Designing a minibinder against a bacterial DUF4325 domain-containing protein

Target sequence: MSYTIDLELYRTKGAKIFTGRDRGREVRIACKIDSVAEQYDKIDIIIPSDLFSINPSFFEELFINVVKKYKEDKFYEKFNFMNKGEYPYEKPLKEAIKRILRENTALD

Starting binder sequence: MSYDESYKRAVRLFENPNVTKKDVDEVAEEIKDMPLYMLGGILEHADDIEYDYGASKLLIKFRDKVEEYINEQ

The two are predicted to dock like this:
């Protein structure tokens, strides 16, 4: 059985946007995505229907540990994105993954 | 003032490391009535600046103001 992370539960009241590394970090900790990814083979991420934008910095901090651990292909195998709306989340997600993997190769 | 000129000012705002609080406040006022797609583009550019150069106090202030404008529409 998959585990569900509904981003609606983590957005600021009245917000149409997910942005900021600080916000991505807060959601990562609150939804326990890192430990959930170890416990479940599939994680469903629900993208709310009335979003205007999700910036790469949010996804970057949200997914930083799971992308570093699983790399791009395995990450996409584990994480299923369920878009309730029309916001094209794929572009900022791809940019976030690129940012994470570039940093992983440069440092630690 | 045309949105095109204000948009250019907004996306170029942090290209100069000598940007001031006055500069930020003036640009924020110029863009507050822009349509969502323009405000979104400005916010996306600020996100790129944060990635490339880090988040200064002024960049965070500007980002938060643009977010506020978007959420108010």
């Amino acid at each position: 059985m998959s585990y569900t992370i509904d981003l609606e539960l983590y957005r600021t009241k009245g917000a149409k946007i997910f942005t900021g590394r600080d916000r991505g970090r807060e959601v990562r900790i609150a939804c326990k995505i890192d430990s959930v990814a170890e416990q479940y083979d599939k994680i469903d991420i629900i993208i709310p229907s009335d979003l205007f934008s999700i910036n790469p910095s949010f996804f970057e901090e949200l997914f930083i540990n799971v992308v570093k651990k699983y790399k791009e292909d395995k990450f996409y195998e584990k994480f299923n994105f369920m878009n309730k709306g029309e916001y094209p989340y794929e572009k900022p997600l791809k940019e976030a993954i690129k940012r994470i993997l570039r940093e992983n190769t440069a440092l630690d | 003032m045309s949105y095109d000129e204000s948009y250019k000012r907004a996306v170029r705002l942090f290209e100069n490391p000598n940007v001031t609080k006055k500069d930020v406040d003036e640009v924020a006022e110029e863009i507050k009535d822009m349509p969502l797609y323009m405000l979104g583009g400005i916010l996306e550019h600020a996100d790129d600046i944060e990635y490339d150069y880090g988040a200064s106090k002024l960049l965070i202030k500007f980002r938060d103001k643009v977010e506020e404008y978007i959420n108010e529409q």

The structures and binding effects described here, however plausible, are computed rather than measured.

Candidate 1. Against the starting design, our first parent, D47W/N71M is predicted to give a poorer binder. In the parent, binder Asp47 hydrogen-bonds to target Ser57 and forms a salt bridge with target Arg99, while binder Asn71 hydrogen-bonds to the backbone of target Lys16. The candidate cannot be placed reliably, but two largely nonpolar side chains seem unlikely to replace those bonds. We keep the parent.

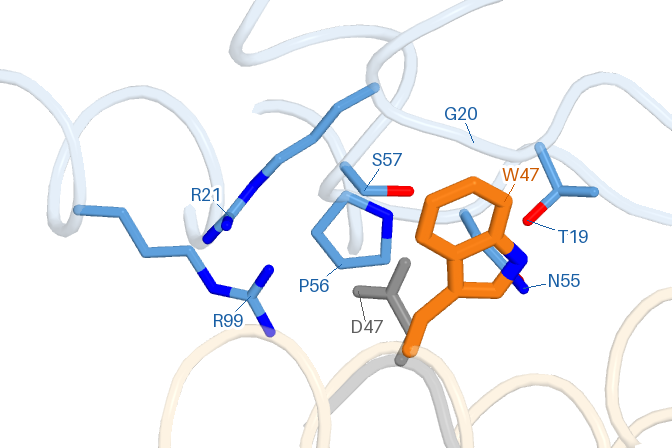
D47W laid onto the parent's pose near target Asn55, Ser57 and Arg99, with the old side chain gray, the new one orange and target residues blue. Throughout, dashed lines are the polar contacts of just the one model drawn; the discussion ignores those that don't recur across predictions.

Candidate 2. Adding D47S/Y51D to the binder should make binding weaker. Both original residues sit on the binder's third helix and meet target Arg99, Asp47 through charge and Tyr51 through packing. Serine cannot keep the salt bridge, which may explain the loss, though the new pose is uncertain and either edit could contribute.

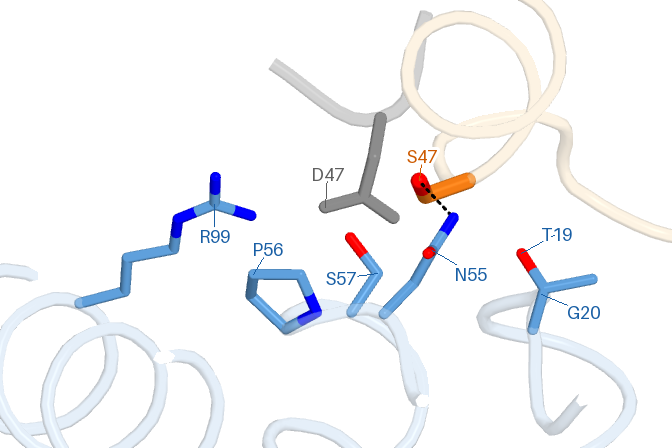
D47S beside target Asn55, Ser57 and Arg99.

Candidate 3. Next is L43Y/E67W, and the result is a looser predicted binder than the parent. Binder Leu43 rests against target Ile17, and Glu67, on the binder's fourth helix, pairs with target Arg23. Two bulky rings may fit poorly here, but we have no dependable structure to confirm it.

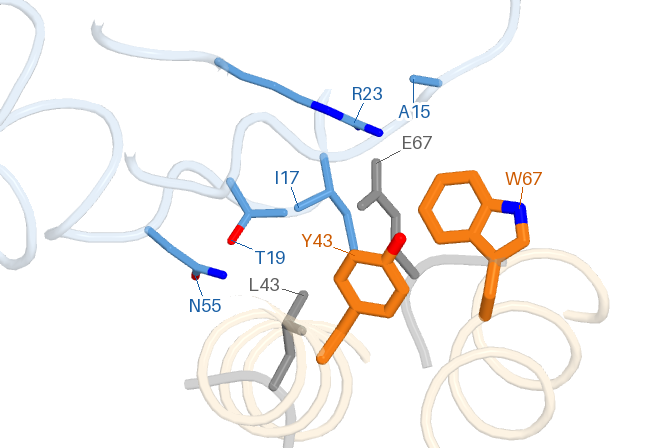
L43Y/E67W with target Ile17, Thr19 and Arg23.

Candidate 4. Probably, L36V/E50S leaves the binder holding the target less tightly. In the parent, binder Leu36 lies against target Phe52, and binder Glu50 against target Arg21. Both replacements are shorter and might fail to reach their partners, although the prediction leaves their contacts unresolved.

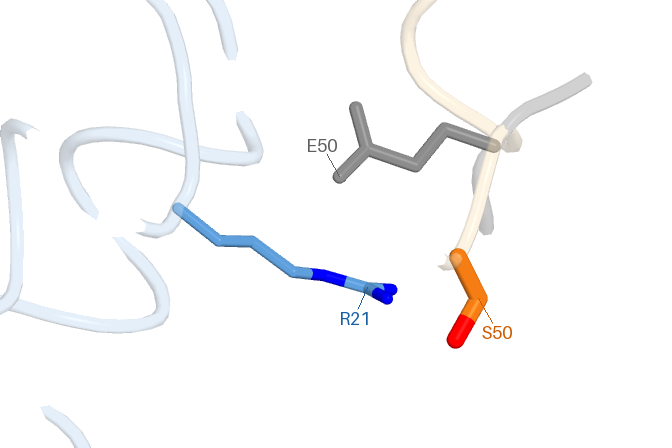
E50S laid onto the parent's pose beside target Arg21.

Candidate 5. The D47Q/R63H variant is one to drop, as it is predicted to bind worse. Binder Asp47 and Arg63 form salt bridges with target Arg99 and Asp22, respectively. No clear binding arrangement emerges, but glutamine is neutral and histidine mostly so, making lost charge pairing a plausible cause.

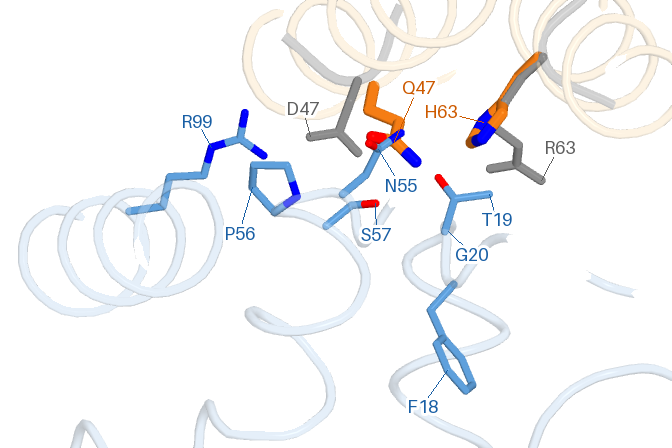
D47Q/R63H laid onto the parent's pose near target Thr19, Ser57 and Arg99.

Candidate 6. Against the parent, G40L is predicted to give a better binder. Gly40, on the binder's third helix, only grazes target Phe52, whereas leucine packs against it. The gain likely comes from covering that hydrophobic ring, and leucine may also steady the helix. We carry G40L forward.

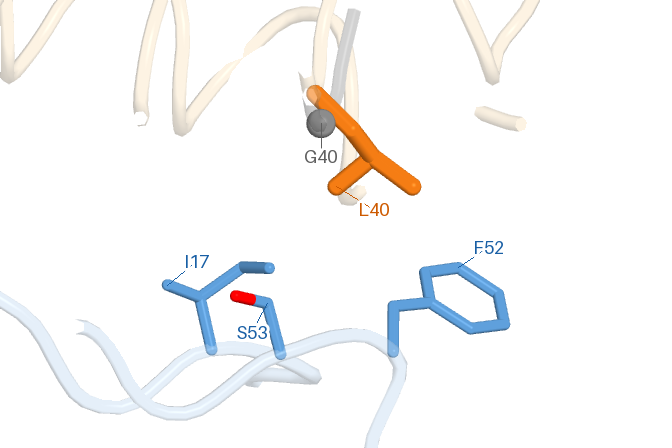
G40L with target Ile17, Phe52 and Ser53.

Candidate 7. Adding L36Y/I70Q to this new parent should make binding much weaker. Binder Leu36 and Ile70 supply nonpolar contacts, both to target Phe52 and the latter also to target Ile17. A larger ring and a polar amide may suit that greasy patch badly, though where they would settle is unclear.

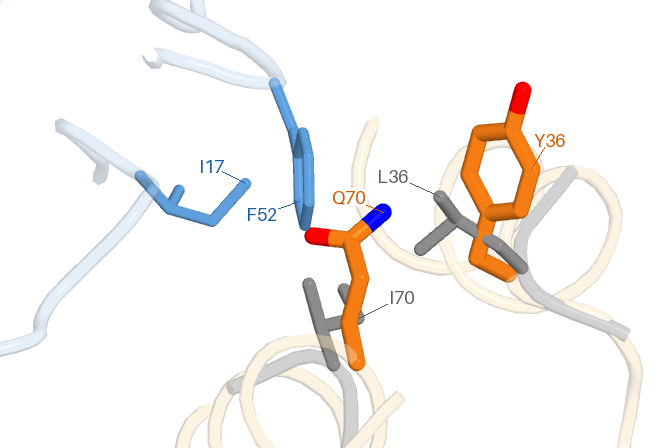
L36Y/I70Q laid onto the parent's pose beside target Ile17 and Phe52.

Candidate 8. Now we evaluate L36S/D47L, and the modelled result is a far looser binder than the parent, with no trustworthy pose. Serine offers target Phe52 little packing surface, and leucine cannot reproduce the bonds from binder Asp47 to target Ser57 and Arg99. The chemistry appears mismatched at both sites.

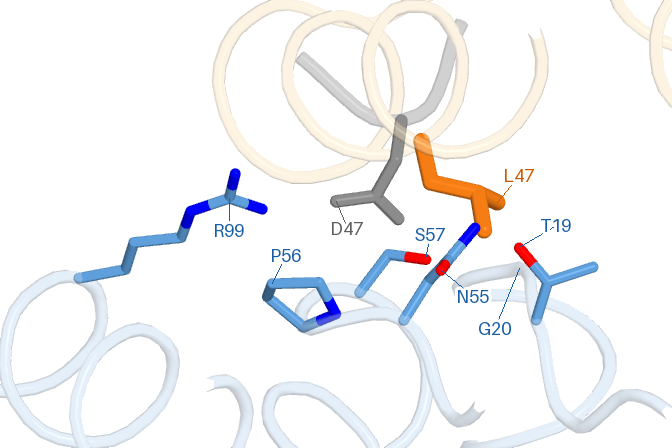
D47L laid onto the parent's pose near target Asn55, Ser57 and Arg99.

Candidate 9. With R63Y/E67H, we expect the binder to hold the target far less tightly. In this parent, binder Arg63 touches target Thr19 and pairs with target Asp22, while binder Glu67 leans on target Ile17. The new contacts cannot be established, but losing the positive charge opposite Asp22 could be costly.

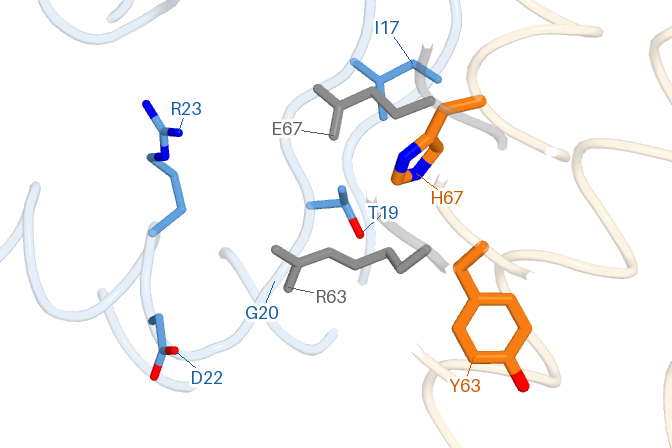
R63Y/E67H with target Ile17, Thr19, Asp22 and Arg23.

Candidate 10. The L40F/E50S variant is set aside, with much worse predicted binding. Binder Leu40 covers target Phe52, and binder Glu50 lies along target Arg21 and hydrogen-bonds to its backbone. Phenylalanine may be too bulky, or serine too short, though the geometry is in doubt. E50S also appears in candidate 4, but neither candidate tests it alone.

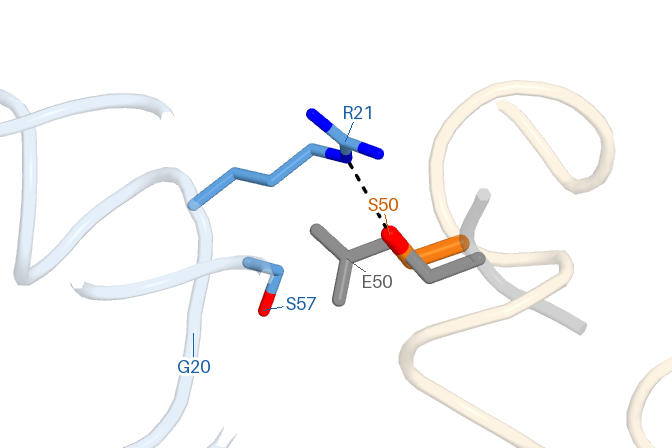
E50S near target Gly20, Arg21 and Ser57.

Candidate 11. Against the parent, D47E/Y51K is predicted to leave a much poorer binder. Glutamate keeps the charge of binder Asp47, but its extra length may upset the hydrogen bonds to target Ser57. Lysine replaces a tyrosine that contacts target Arg99 and hydrogen-bonds to target Arg102, and both arginines might repel it. Without a reliable complex, these remain inferences.

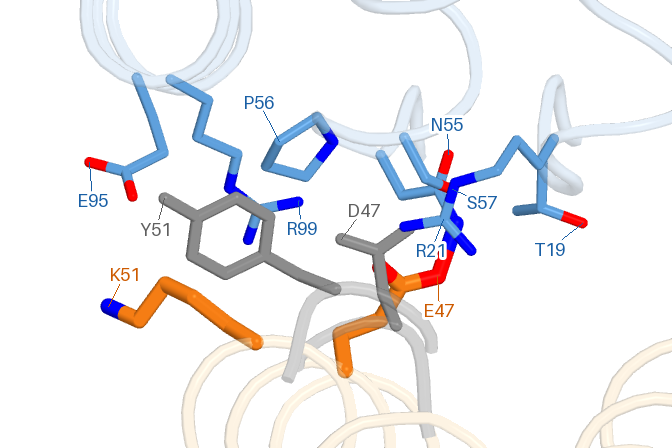
D47E/Y51K with target Arg21, Ser57, Glu95 and Arg99.

Candidate 12. Adding L43Y/E44N should weaken binding greatly. Binder Leu43 nestles against target Ile17 and Thr19, whereas binder Glu44 hardly reaches target Asn55. Together with candidate 3, this casts suspicion on tyrosine at position 43, although the candidate's placement is unsettled and E44N could also matter.

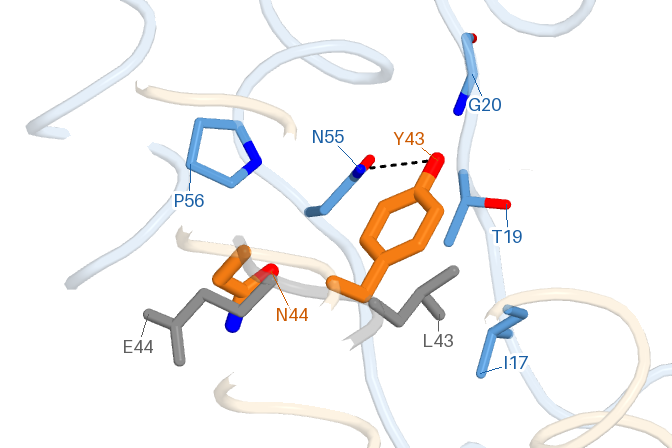
L43Y/E44N near target Ile17, Thr19 and Asn55.

Candidate 13. Here we consider D48S/Y51R, which yields a looser computed binder than the parent. It removes the salt bridge from binder Asp48 to target Arg99 and puts a positive charge where binder Tyr51 meets target Arg99 and Arg102. No convincing pose results, but both edits plausibly worsen the charge match.

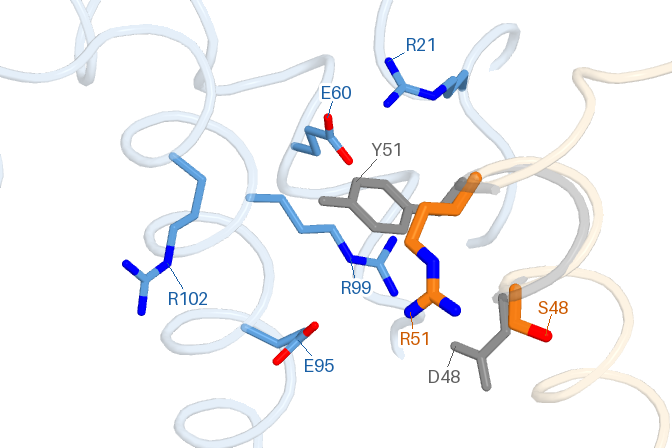
D48S/Y51R with target Arg21, Arg99 and Arg102.

Candidate 14. V19P/D52K is expected to leave the binder gripping the target more tightly. Position 19 lies in a binder loop and position 52 on its third helix, and neither touches the target consistently before or after. The contacts do not explain this gain. Both edits join the parent.

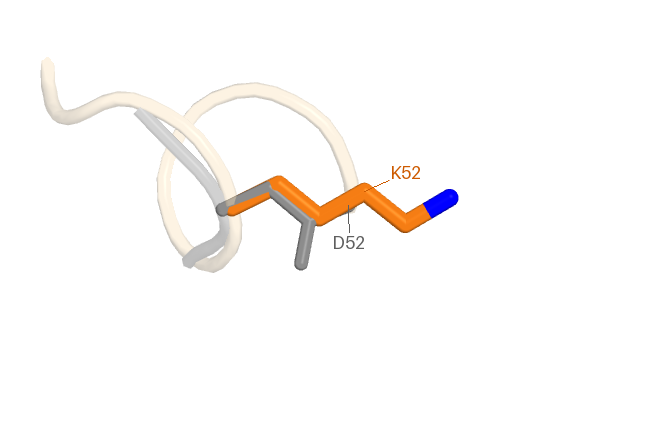
D52K, with no target residue close enough to be drawn.

Candidate 15. The Y51D/E67S variant is a keeper, predicted to bind far better. Where binder Tyr51 offered packing and a hydrogen bond, Asp51 forms salt bridges with target Arg21, Arg99 and Arg102, apparently outweighing repulsion from nearby target Glu60 and Glu95. Binder Ser67 still touches target Ile17, although target Arg23 loses its salt bridges to binder positions 64 and 67. Elsewhere, binder Leu43 gains contact with target Asn55, and the backbone of binder Glu50 gains a hydrogen bond to target Arg21. The new charge pairing is an attractive explanation, but the edits arrive together, and both go forward.

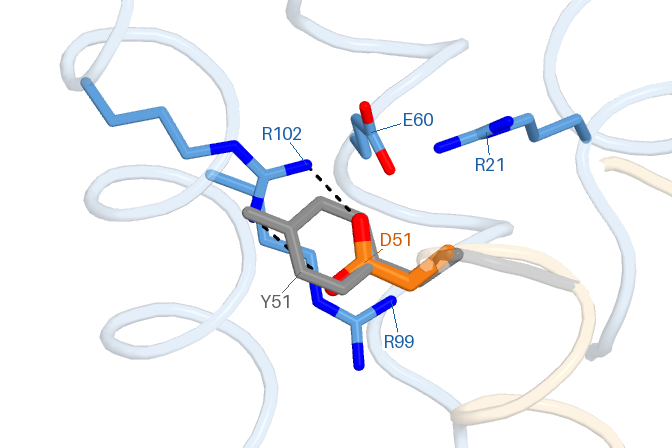
Y51D among target Arg21, Glu60, Arg99 and Arg102.

Candidate 16. Against the updated parent, L40G/D51Y is predicted to make a much poorer binder. Binder Gly40 again scarcely meets target Phe52, and binder Tyr51 rests on target Arg99 without the aspartate's salt bridges. Binder Glu50 also loses its new hydrogen bond, and binder Ser67 its contact with target Ile17. This double reversal supports the value of Leu40 and Asp51 as a pair, without separating their shares.

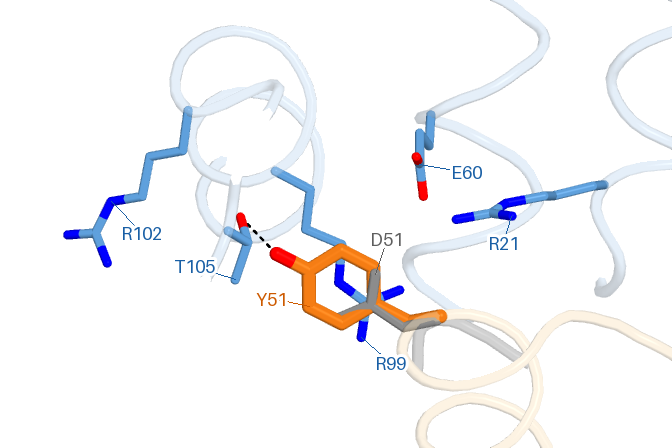
D51Y among target Arg21, Glu60, Arg99 and Arg102.

Candidate 17. Adding D48G/N71E should make binding weaker. Binder Glu71 keeps the asparagine's contacts with target Ala15 and Lys16, adding packing against Lys16 and a hydrogen bond to the backbone of target Ile17. However, binder Gly48 gives up the salt bridge to target Arg99, and binder Ser67 slips off Ile17. Those losses, perhaps with a more flexible helix, seem to outweigh the additions.

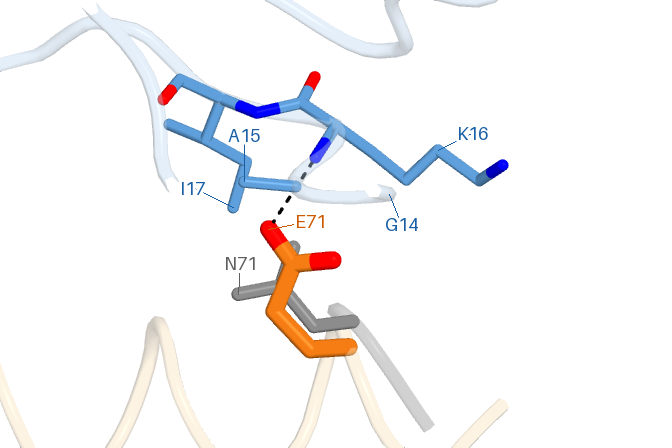
N71E beside target Ala15, Lys16 and Ile17.

Candidate 18. We turn to L36E/R63Q, and the predicted result is a far looser binder than the parent. Binder Glu36 still lies against target Phe52, but brings a charge to a hydrophobic surface. Binder Gln63 loses the arginine's contacts with target Thr19 and Asp22. Binder Leu43 also loses packing and binder Asp48 its salt bridge, and new hydrogen bonds to target Asn55 and Lys16 apparently fail to compensate.

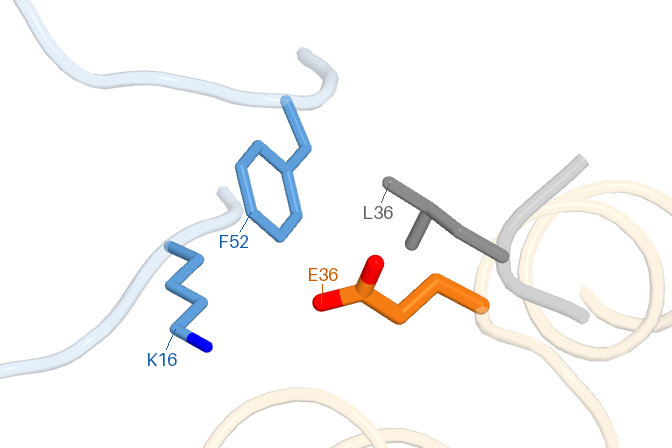
L36E beside target Lys16 and Phe52.

The best design overall is candidate 15, which carries V19P/G40L/Y51D/D52K/E67S. It has a confidently modelled interface and is predicted to bind far better than the starting design.

Final binder sequence: MSYDESYKRAVRLFENPNPTKKDVDEVAEEIKDMPLYMLLGILEHADDIEDKYGASKLLIKFRDKVSEYINEQ

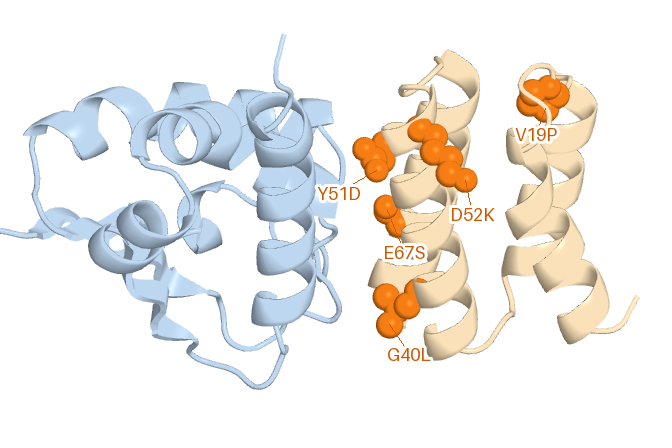
The final complex, with the target pale blue, the binder pale orange and the side chains that differ from the start as orange spheres.

So what does this target want? At target Phe52 and Ile17, the predictions favor aliphatic side chains: binder Leu36, Leu40 and Ile70 against the first, and Leu43 against the second. At the cluster of target Arg21, Arg99 and Arg102, they favor acids, namely binder Asp47, Asp48, Glu50 and Asp51, with Asp47 also hydrogen-bonding to target Ser57. Binder Arg63 supplies a positive partner for target Asp22, and binder Asn71 a polar one for the backbone of target Lys16.

The predictions disfavor designs that put polar groups or aromatic rings in place of those aliphatic residues, place a positive charge at binder position 51, or remove the charge at 48, 50 or 63. Every candidate replacing Asp47 fares worse, even with glutamate. Most of this evidence comes from paired edits, so the firmest single lesson is the one from G40L: predicted binding improves when a leucine fills the space beside target Phe52.